# Reading a minibinder interface on YebF, mutation by mutation

A tyrosine on a helix of the bacterial protein YebF offers a binder both an aromatic face and a hydrogen-bonding hydroxyl. The site around it runs along that helix and onto a nearby loop and strand. Our binder is a helical, 65-residue miniprotein.

Target sequence: MKAMNLFTRTGLAGAGILLAFTVSAQAPATAEVKNERMVTFPACESLSKDQIAAQVKYDFVQSRYPRWQDDKALLGSKPVAWVNVAEVTEKDGNYSVPLVVRGSKKQVSYTVDINCAAKTMTYSLPQ

Starting binder: QSRKEELKKYLDIIENQVEKRKESGKEFDDEFVFEIQKQLYKLEFLFGNSEILNKYEDKILSKLQ

The two are predicted to dock like this:
Amino acid sequence: MKAMNLFTRTGLAGAGILLAFTVSAQAPATAEVKNERMVTFPACESLSKDQIAAQVKYDFVQSRYPRWQDDKALLGSKPVAWVNVAEVTEKDGNYSVPLVVRGSKKQVSYTVDINCAAKTMTYSLPQ
Amino acid sequence: QSRKEELKKYLDIIENQVEKRKESGKEFDDEFVFEIQKQLYKLEFLFGNSEILNKYEDKILSKLQ
């Protein structure tokens, strides 16, 4: 069980840490904190930089944009993902993918670091 | 070759989906834009990067914006 957040606790102080979350926008719940930017990446074996780039672009539009509401709000609607494959780098069997996304409001950049052994990829915060 | 012709055939199908949607008067909502992109990225994964793929991607994606 992770610690409570820093949100207001006025109602909670009266009843201890009570679970009346349906009543208001009063936020804090005990939650397990994890790296929301570290997500699953399939196996890297026998993949080219082209294929790595394609998987990153696919993952963003399929899984990240719909779930990451702050990124969605920043980008706006109809985001289009792009990777210059020449800028994909490899280091010790892992990959770093510069991802550019253009939405209706803004264009942002990510660095997506792929750990092939762990089968994870970690998106940076949007720049 | 036949592999290049196969790729172009799929790219033409994707472009036709965009043109048919436009002709029907339906909006390009997020779901449609995502569906088109997913098809393009799947082709990129299966066939690798190429000049014809990049040309079609640029053309098709510019139409979605």

All structures and outcomes here come from computation, with no affinity measured. Each round mutates the parent sequence, meaning the best binder so far, and is judged against it.

## Round 1: E27K, F34I, G48A

Binder Phe34, on helix 2, rests against target Val61, Tyr65 and Pro79. Loop residues Glu27 and Gly48 have no lasting contact.

The combination is predicted to be helpful and becomes the parent sequence. Ile34 keeps the same partners, Ala48 grazes target Ser48, Asp50 and Gln51, and Lys27 stays clear. Binder Lys38 loses its hydrogen bond to target Gln62. Isoleucine may fit this nonpolar patch more neatly, but no mutation can be credited alone.

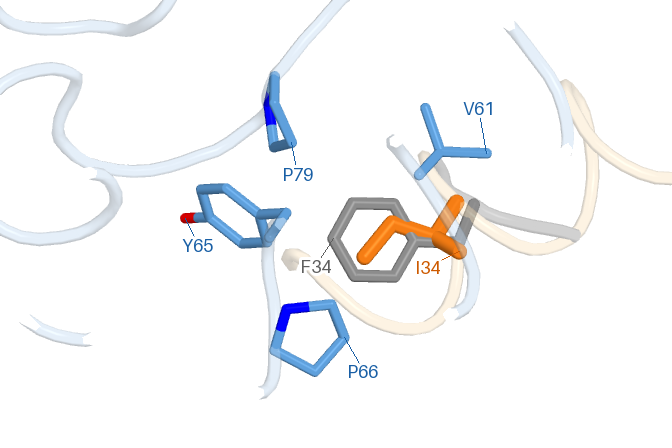
F34I beside target Val61, Tyr65 and Pro79, with the old side chain gray, the new one orange and target residues blue. Here and below, any dashes link polar atoms that lie close in one sampled model; only those that persist from model to model count as bonds in the text.

## Round 2: F28I, E44M, F45L

Binder loop residue Phe28 brushes target Lys78. On helix 2, Glu44 touches target Ala54 and forms a salt bridge with target Lys57, while Phe45 lies against target Leu47, Gln51 and Gln55.

These mutations are predicted to be harmless but bring no gain, so the parent stays. Ile28 still brushes Lys78, Met44 gives up the salt bridge, and Leu45 trades Leu47 for Ala54 while keeping a backbone hydrogen bond to Gln51. Apparently that salt bridge is dispensable here.

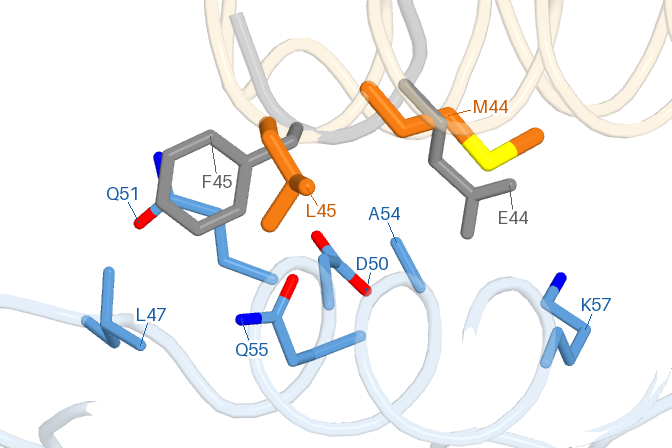
F45L and E44M near target Leu47, Gln51, Ala54, Gln55 and Lys57.

## Round 3: I34M, F45L, Q65W

Binder Ile34 sits on the target's Val61 patch and Phe45 reaches target Leu47. The terminal Gln65 skims target Lys78, Val80 and Arg102.

By the model, this variant is less likely to bind. Met34 keeps its partners and Trp65 leans on Val80 and Arg102, but the binder shifts and its Tyr41 leaves Val61. Since round 2 tolerates F45L, the flexible methionine or bulky tryptophan is the likelier cause.

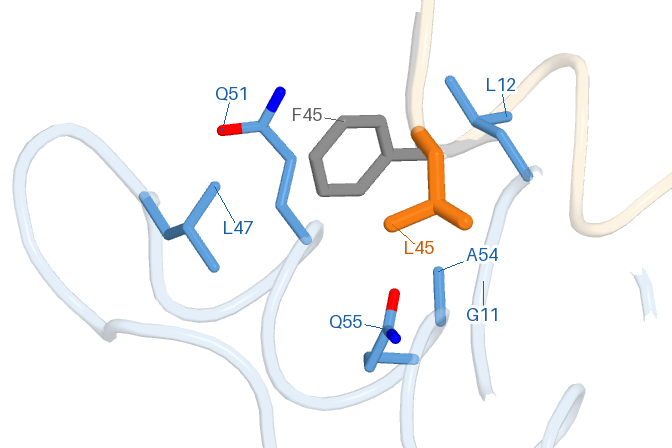
F45L with target Leu47, Gln51, Ala54 and Gln55.

## Round 4: I34Y, E44L, F45Q

In the parent, Ile34 and Phe45 cover nonpolar target groups at opposite ends of the site, and Glu44 pairs with target Lys57.

The set is predicted to be very harmful, and no reliable bound arrangement emerges. Tyrosine's hydroxyl could crowd the Val61 patch, and glutamine offers target Leu47 little hydrophobic surface, though both are guesses.

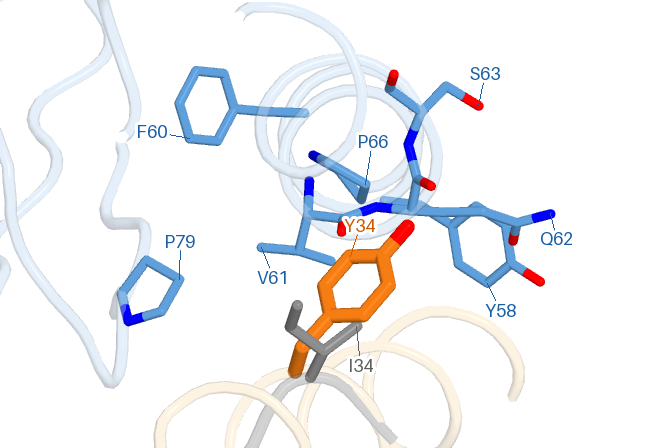
I34Y overlaid on the parent's pose, near target Val61, Gln62 and Pro79.

## Round 5: D30Y, N49F, E57G, L61F

Binder Asp30, on helix 2, hydrogen-bonds to target Tyr65 and the Lys78 backbone, and touches Ser77. Loop residue Asn49 grazes target Asp50. On helix 3, Glu57 pairs with target Lys57 and Leu61 contacts target Val80.

The model finds binding far less likely and cannot place the binder with confidence. Tyrosine probably cannot reproduce aspartate's short hydrogen bonds, while glycine removes a charge and may loosen helix 3.

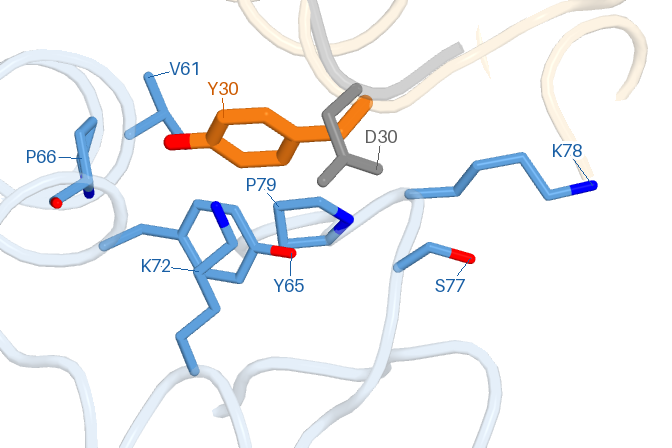
D30Y superimposed on the parent's pose, by target Tyr65, Ser77 and Lys78.

## Round 6: Y41W, N49M, L61Q

Binder Tyr41, midway along helix 2, nestles against target Lys57, Tyr58 and Val61 and hydrogen-bonds to the Ala81 backbone. Asn49 is close to target Asp50, and Leu61 covers target Val80.

The predicted effect is severely harmful. Trp41 spreads onto Ala54 and Ala81 without that hydrogen bond, Gln61 bonds to Ala81 instead, and Met49 still only grazes Asp50. Binder Gln37 and Lys38 lose contact with target Val61 and Gln62, respectively, suggesting that the larger ring props helix 2 away.

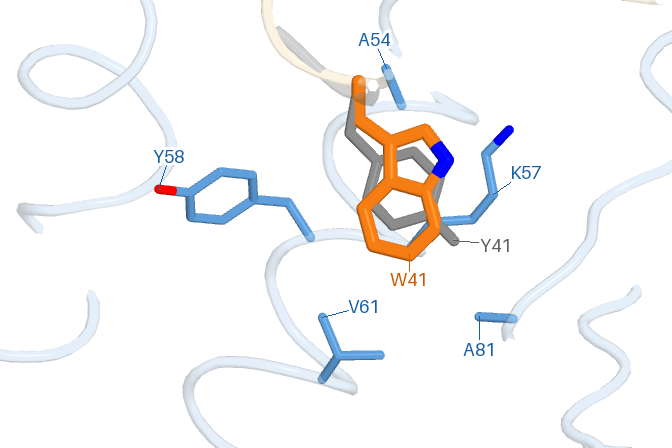
Y41W among target Lys57, Tyr58, Val61 and Ala81, with the old binder overlaid on the new pose.

## Round 7: D30A, V33I, F45L

Binder Asp30 bridges target Tyr65 and the Lys78 backbone, Val33 on helix 2 leans on Lys78, and Phe45 meets target Leu47.

Binding becomes much less likely, by the model. Ala30 makes no hydrogen bonds, Ile33 retains Lys78, and Leu45 behaves as in round 2. Losing the carboxylate is the most plausible explanation, although V33I is not tested separately.

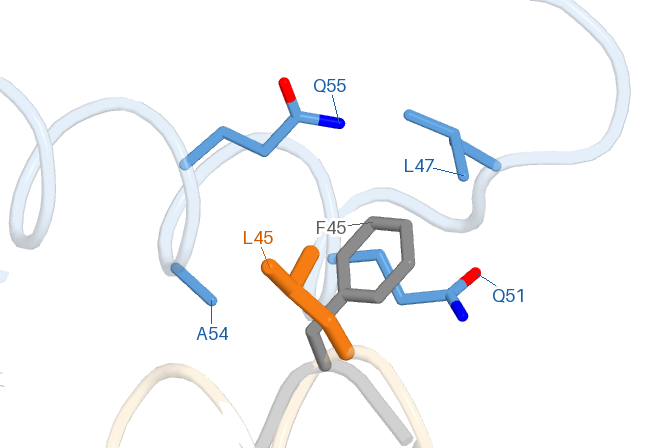
F45L against target Leu47, Gln51, Ala54 and Gln55.

## Round 8: F28Y, V33T, I34F, F45Y

Binder Phe28 and Val33 lie by target Lys78, Ile34 by target Val61, and Phe45 by target Leu47.

Together the mutations are predicted to be harmful. Each new residue keeps its predecessor's partners, but binder Gln37 slips off Val61 and Asp30 packs less against target Tyr65. Both contacts first appear in round 1, so restoring Phe34 may undo that fit. The added hydroxyls gain no hydrogen bonds to the target.

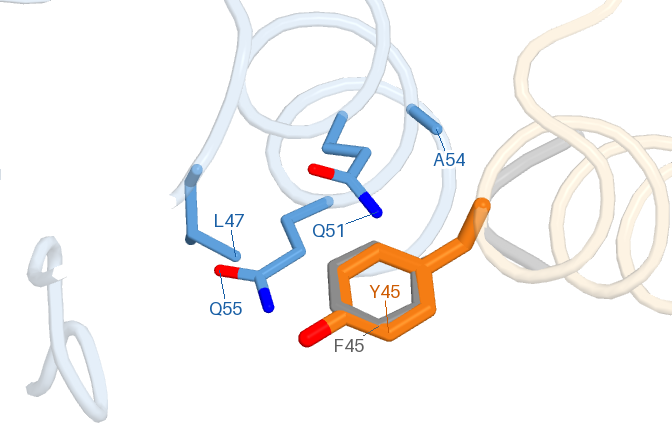
F45Y next to target Leu47, Gln51, Ala54 and Gln55.

## Round 9: F28M, K38I, N49V

Binder Lys38, on helix 2, lies along target Tyr58 and Gln62. Phe28 and Asn49 only skim target Lys78 and Asp50, respectively.

The model rates this variant less likely to bind. Ile38 and Met28 keep the old partners, and Val49 sits closer against Asp50. The contacts do not explain the decline.

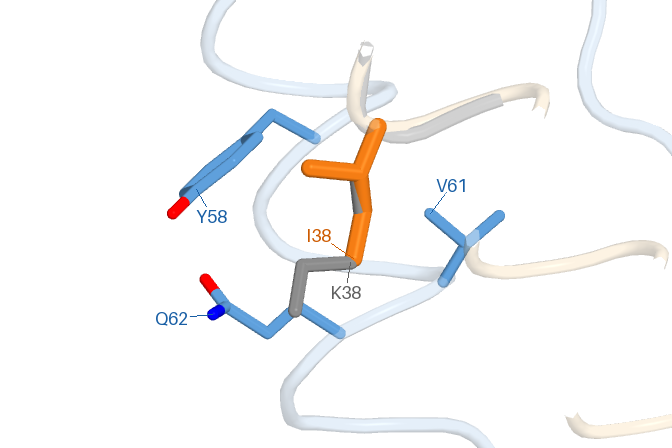
K38I alongside target Tyr58, Val61 and Gln62.

## Round 10: Q37R, E44D, Q65E

Binder Gln37, on helix 2, hydrogen-bonds to the backbone of target Pro79 and Ala81 and touches Val61 and Val80. Glu44 pairs with target Lys57, and Gln65 lightly meets target Arg102 and its surroundings.

This trio is predicted to be highly harmful. Asp44 preserves the salt bridge, Glu65 disengages, and Arg37 holds only the Pro79 bond. The binder moves, breaking Asp30's bond to target Tyr65. Glutamine's amide both donates and accepts hydrogen bonds, which probably suits this backbone better than the longer, donor-only arginine.

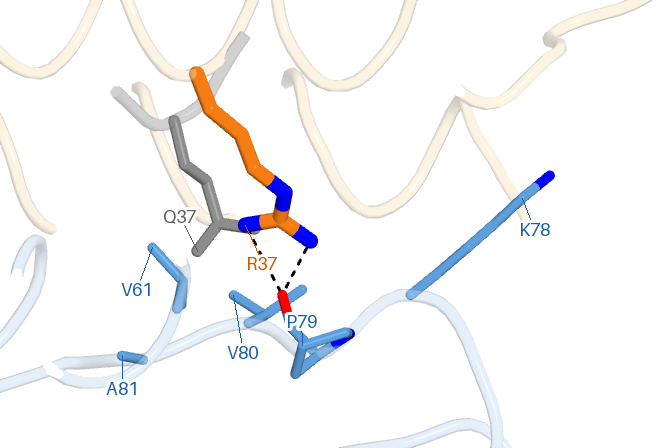
Q37R near target Val61, Pro79, Val80 and Ala81.

## Round 11: F28L, Y41K, F45T

Binder Phe28 brushes target Lys78, Tyr41 rests on target Lys57, Tyr58 and Val61, and Phe45 covers target Leu47.

Far less likely to bind is the model's verdict, with no dependable pose to inspect. Lys41 would put positive charge beside Lys57, and threonine is probably too short to replace Phe45.

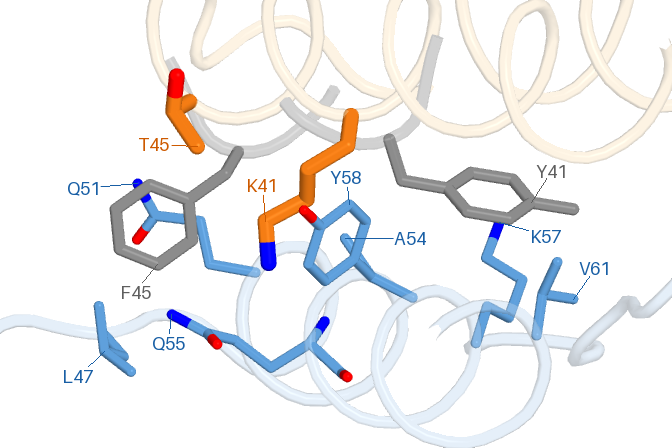
Y41K and F45T with target Leu47, Gln51, Lys57, Tyr58 and Val61.

## Round 12: I34D, K38I, F45S

Along binder helix 2, Ile34 touches target Val61, Tyr65 and Pro79, Lys38 touches Tyr58 and Gln62, and Phe45 touches Leu47, Gln51 and Gln55.

The prediction is strongly harmful. Asp34 retains just Val61, Ile38 just Tyr58, and Ser45 just the backbone bond to Gln51. Stripping hydrophobic cover from both ends, with a charge now on the nonpolar patch, likely accounts for it.

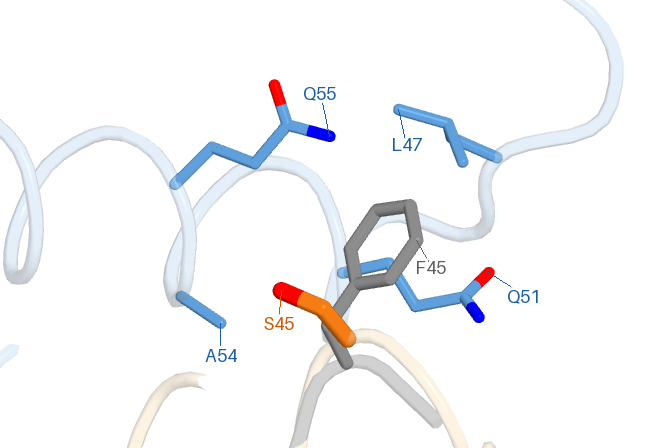
F45S facing target Leu47, Gln51, Ala54 and Gln55.

## Round 13: D30E, I34V, Y41E, E57D

Binder Asp30 links target Tyr65 and Lys78, Ile34 and Tyr41 share target Val61, and Glu57 pairs with target Lys57.

By the model, the chance of binding falls steeply. Glu30 keeps Tyr65 and gains a salt bridge to target Lys72, but loses the Lys78 backbone. Val34 reaches only Val61. Glu41 joins Asp57 in pairing with Lys57, abandoning Val61 and Ala81. Extra salt bridges seem a poor exchange for packing and backbone bonds.

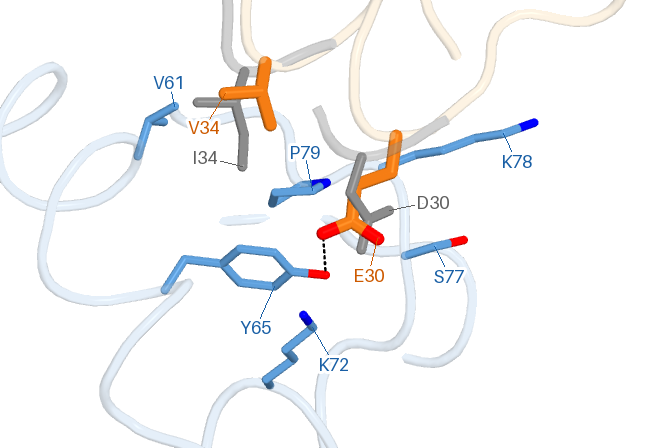
D30E and I34V near target Val61, Tyr65, Lys72, Lys78 and Pro79.

## Round 14: D30Y, I34Y, K38M, F45S

Binder Asp30 and Ile34 flank target Tyr65, Lys38 lies on target Tyr58 and Gln62, and Phe45 rests on target Leu47.

These changes are predicted to be very harmful, leaving the binder's placement uncertain. D30Y, I34Y and F45S each appear in earlier steep declines, so crowding at one end and lost packing at the other may both contribute.

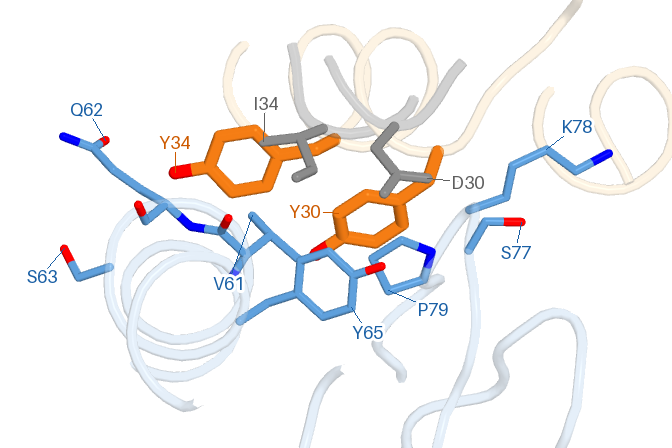
D30Y and I34Y laid over the parent's pose, around target Val61, Tyr65, Lys78 and Pro79.

## Round 15: Y41H, D58E, L61F, K63I

Binder Tyr41 contacts target Lys57, Tyr58 and Val61 and bonds to the Ala81 backbone. On helix 3, Leu61 touches target Val80, while Asp58 and Lys63 have no regular partner.

The model considers this variant more likely to bind, and it becomes the parent sequence. His41 keeps the packing but bonds to the target's Tyr58 backbone instead. Glu58 reaches target Trp82, Phe61 covers Val80, and Ile63 stays clear. Binder Ser50 also gains a backbone bond to target Asp50. A compact central ring and a better-seated helix 3 may both help, and L61F now looks an unlikely culprit in round 5.

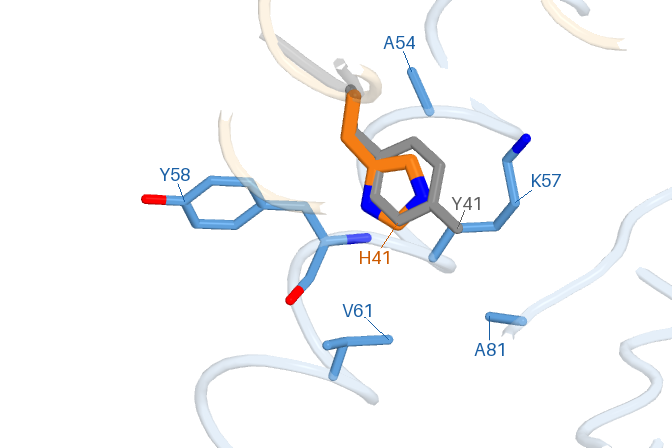
Y41H amid target Lys57, Tyr58, Val61 and Ala81.

## Round 16: V33A, E58G, F61L

Binder Val33 leans on target Lys78, Glu58 on target Trp82, and Phe61 on target Val80.

This trimming is predicted to be harmful, so the parent stays. Ala33 and Leu61 keep their partners, but Gly58 loses Trp82 and binder Ser50 loses its bond to target Asp50. Smaller side chains and a glycine within helix 3 plausibly loosen the fit.

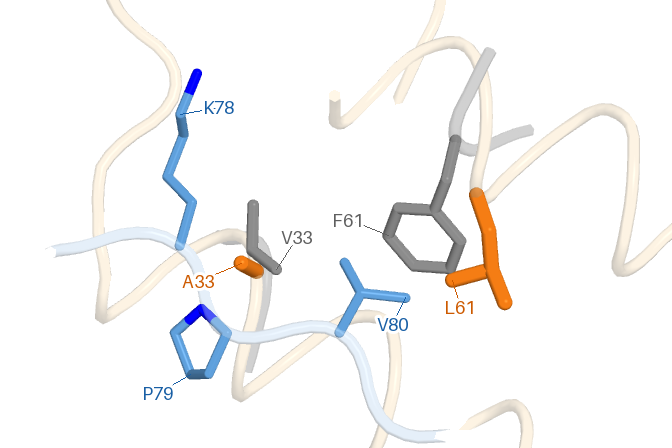
V33A and F61L by target Lys78, Pro79 and Val80.

## What YebF wants from a binder

The best design comes from round 15 and carries E27K, F34I, Y41H, G48A, D58E, L61F and K63I. Its modelled interface is confident, and it is predicted to bind better than the start.

Final binder: QSRKEELKKYLDIIENQVEKRKESGKKFDDEFVIEIQKQLHKLEFLFANSEILNKYEEKIFSILQ

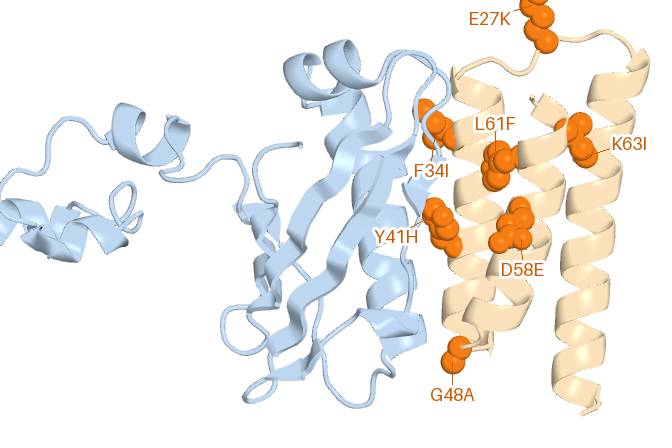
The final complex, with the target pale blue, the binder pale orange and side chains that differ from the start as orange spheres.

Binder helix 2 carries most of the interface. The predictions favor Asp30 for hydrogen bonds to target Tyr65 and the Lys78 backbone, and Gln37 for the backbone of target Pro79 and Ala81. They favor isoleucine at binder position 34 against target Val61, a modest ring such as histidine at 41 beside target Tyr58, and phenylalanine or perhaps leucine at 45 near target Gln51. On helix 3, they favor Glu58 against target Trp82 and Phe61 over target Val80, while the salt bridge from binder position 44 appears optional.

The predictions argue against replacing Asp30 or Gln37, placing charges at 34 or 41, tryptophan at 41, small polar residues at 45, or glycine in helix 3. Because the mutations all come in groups, each of these preferences remains an inference.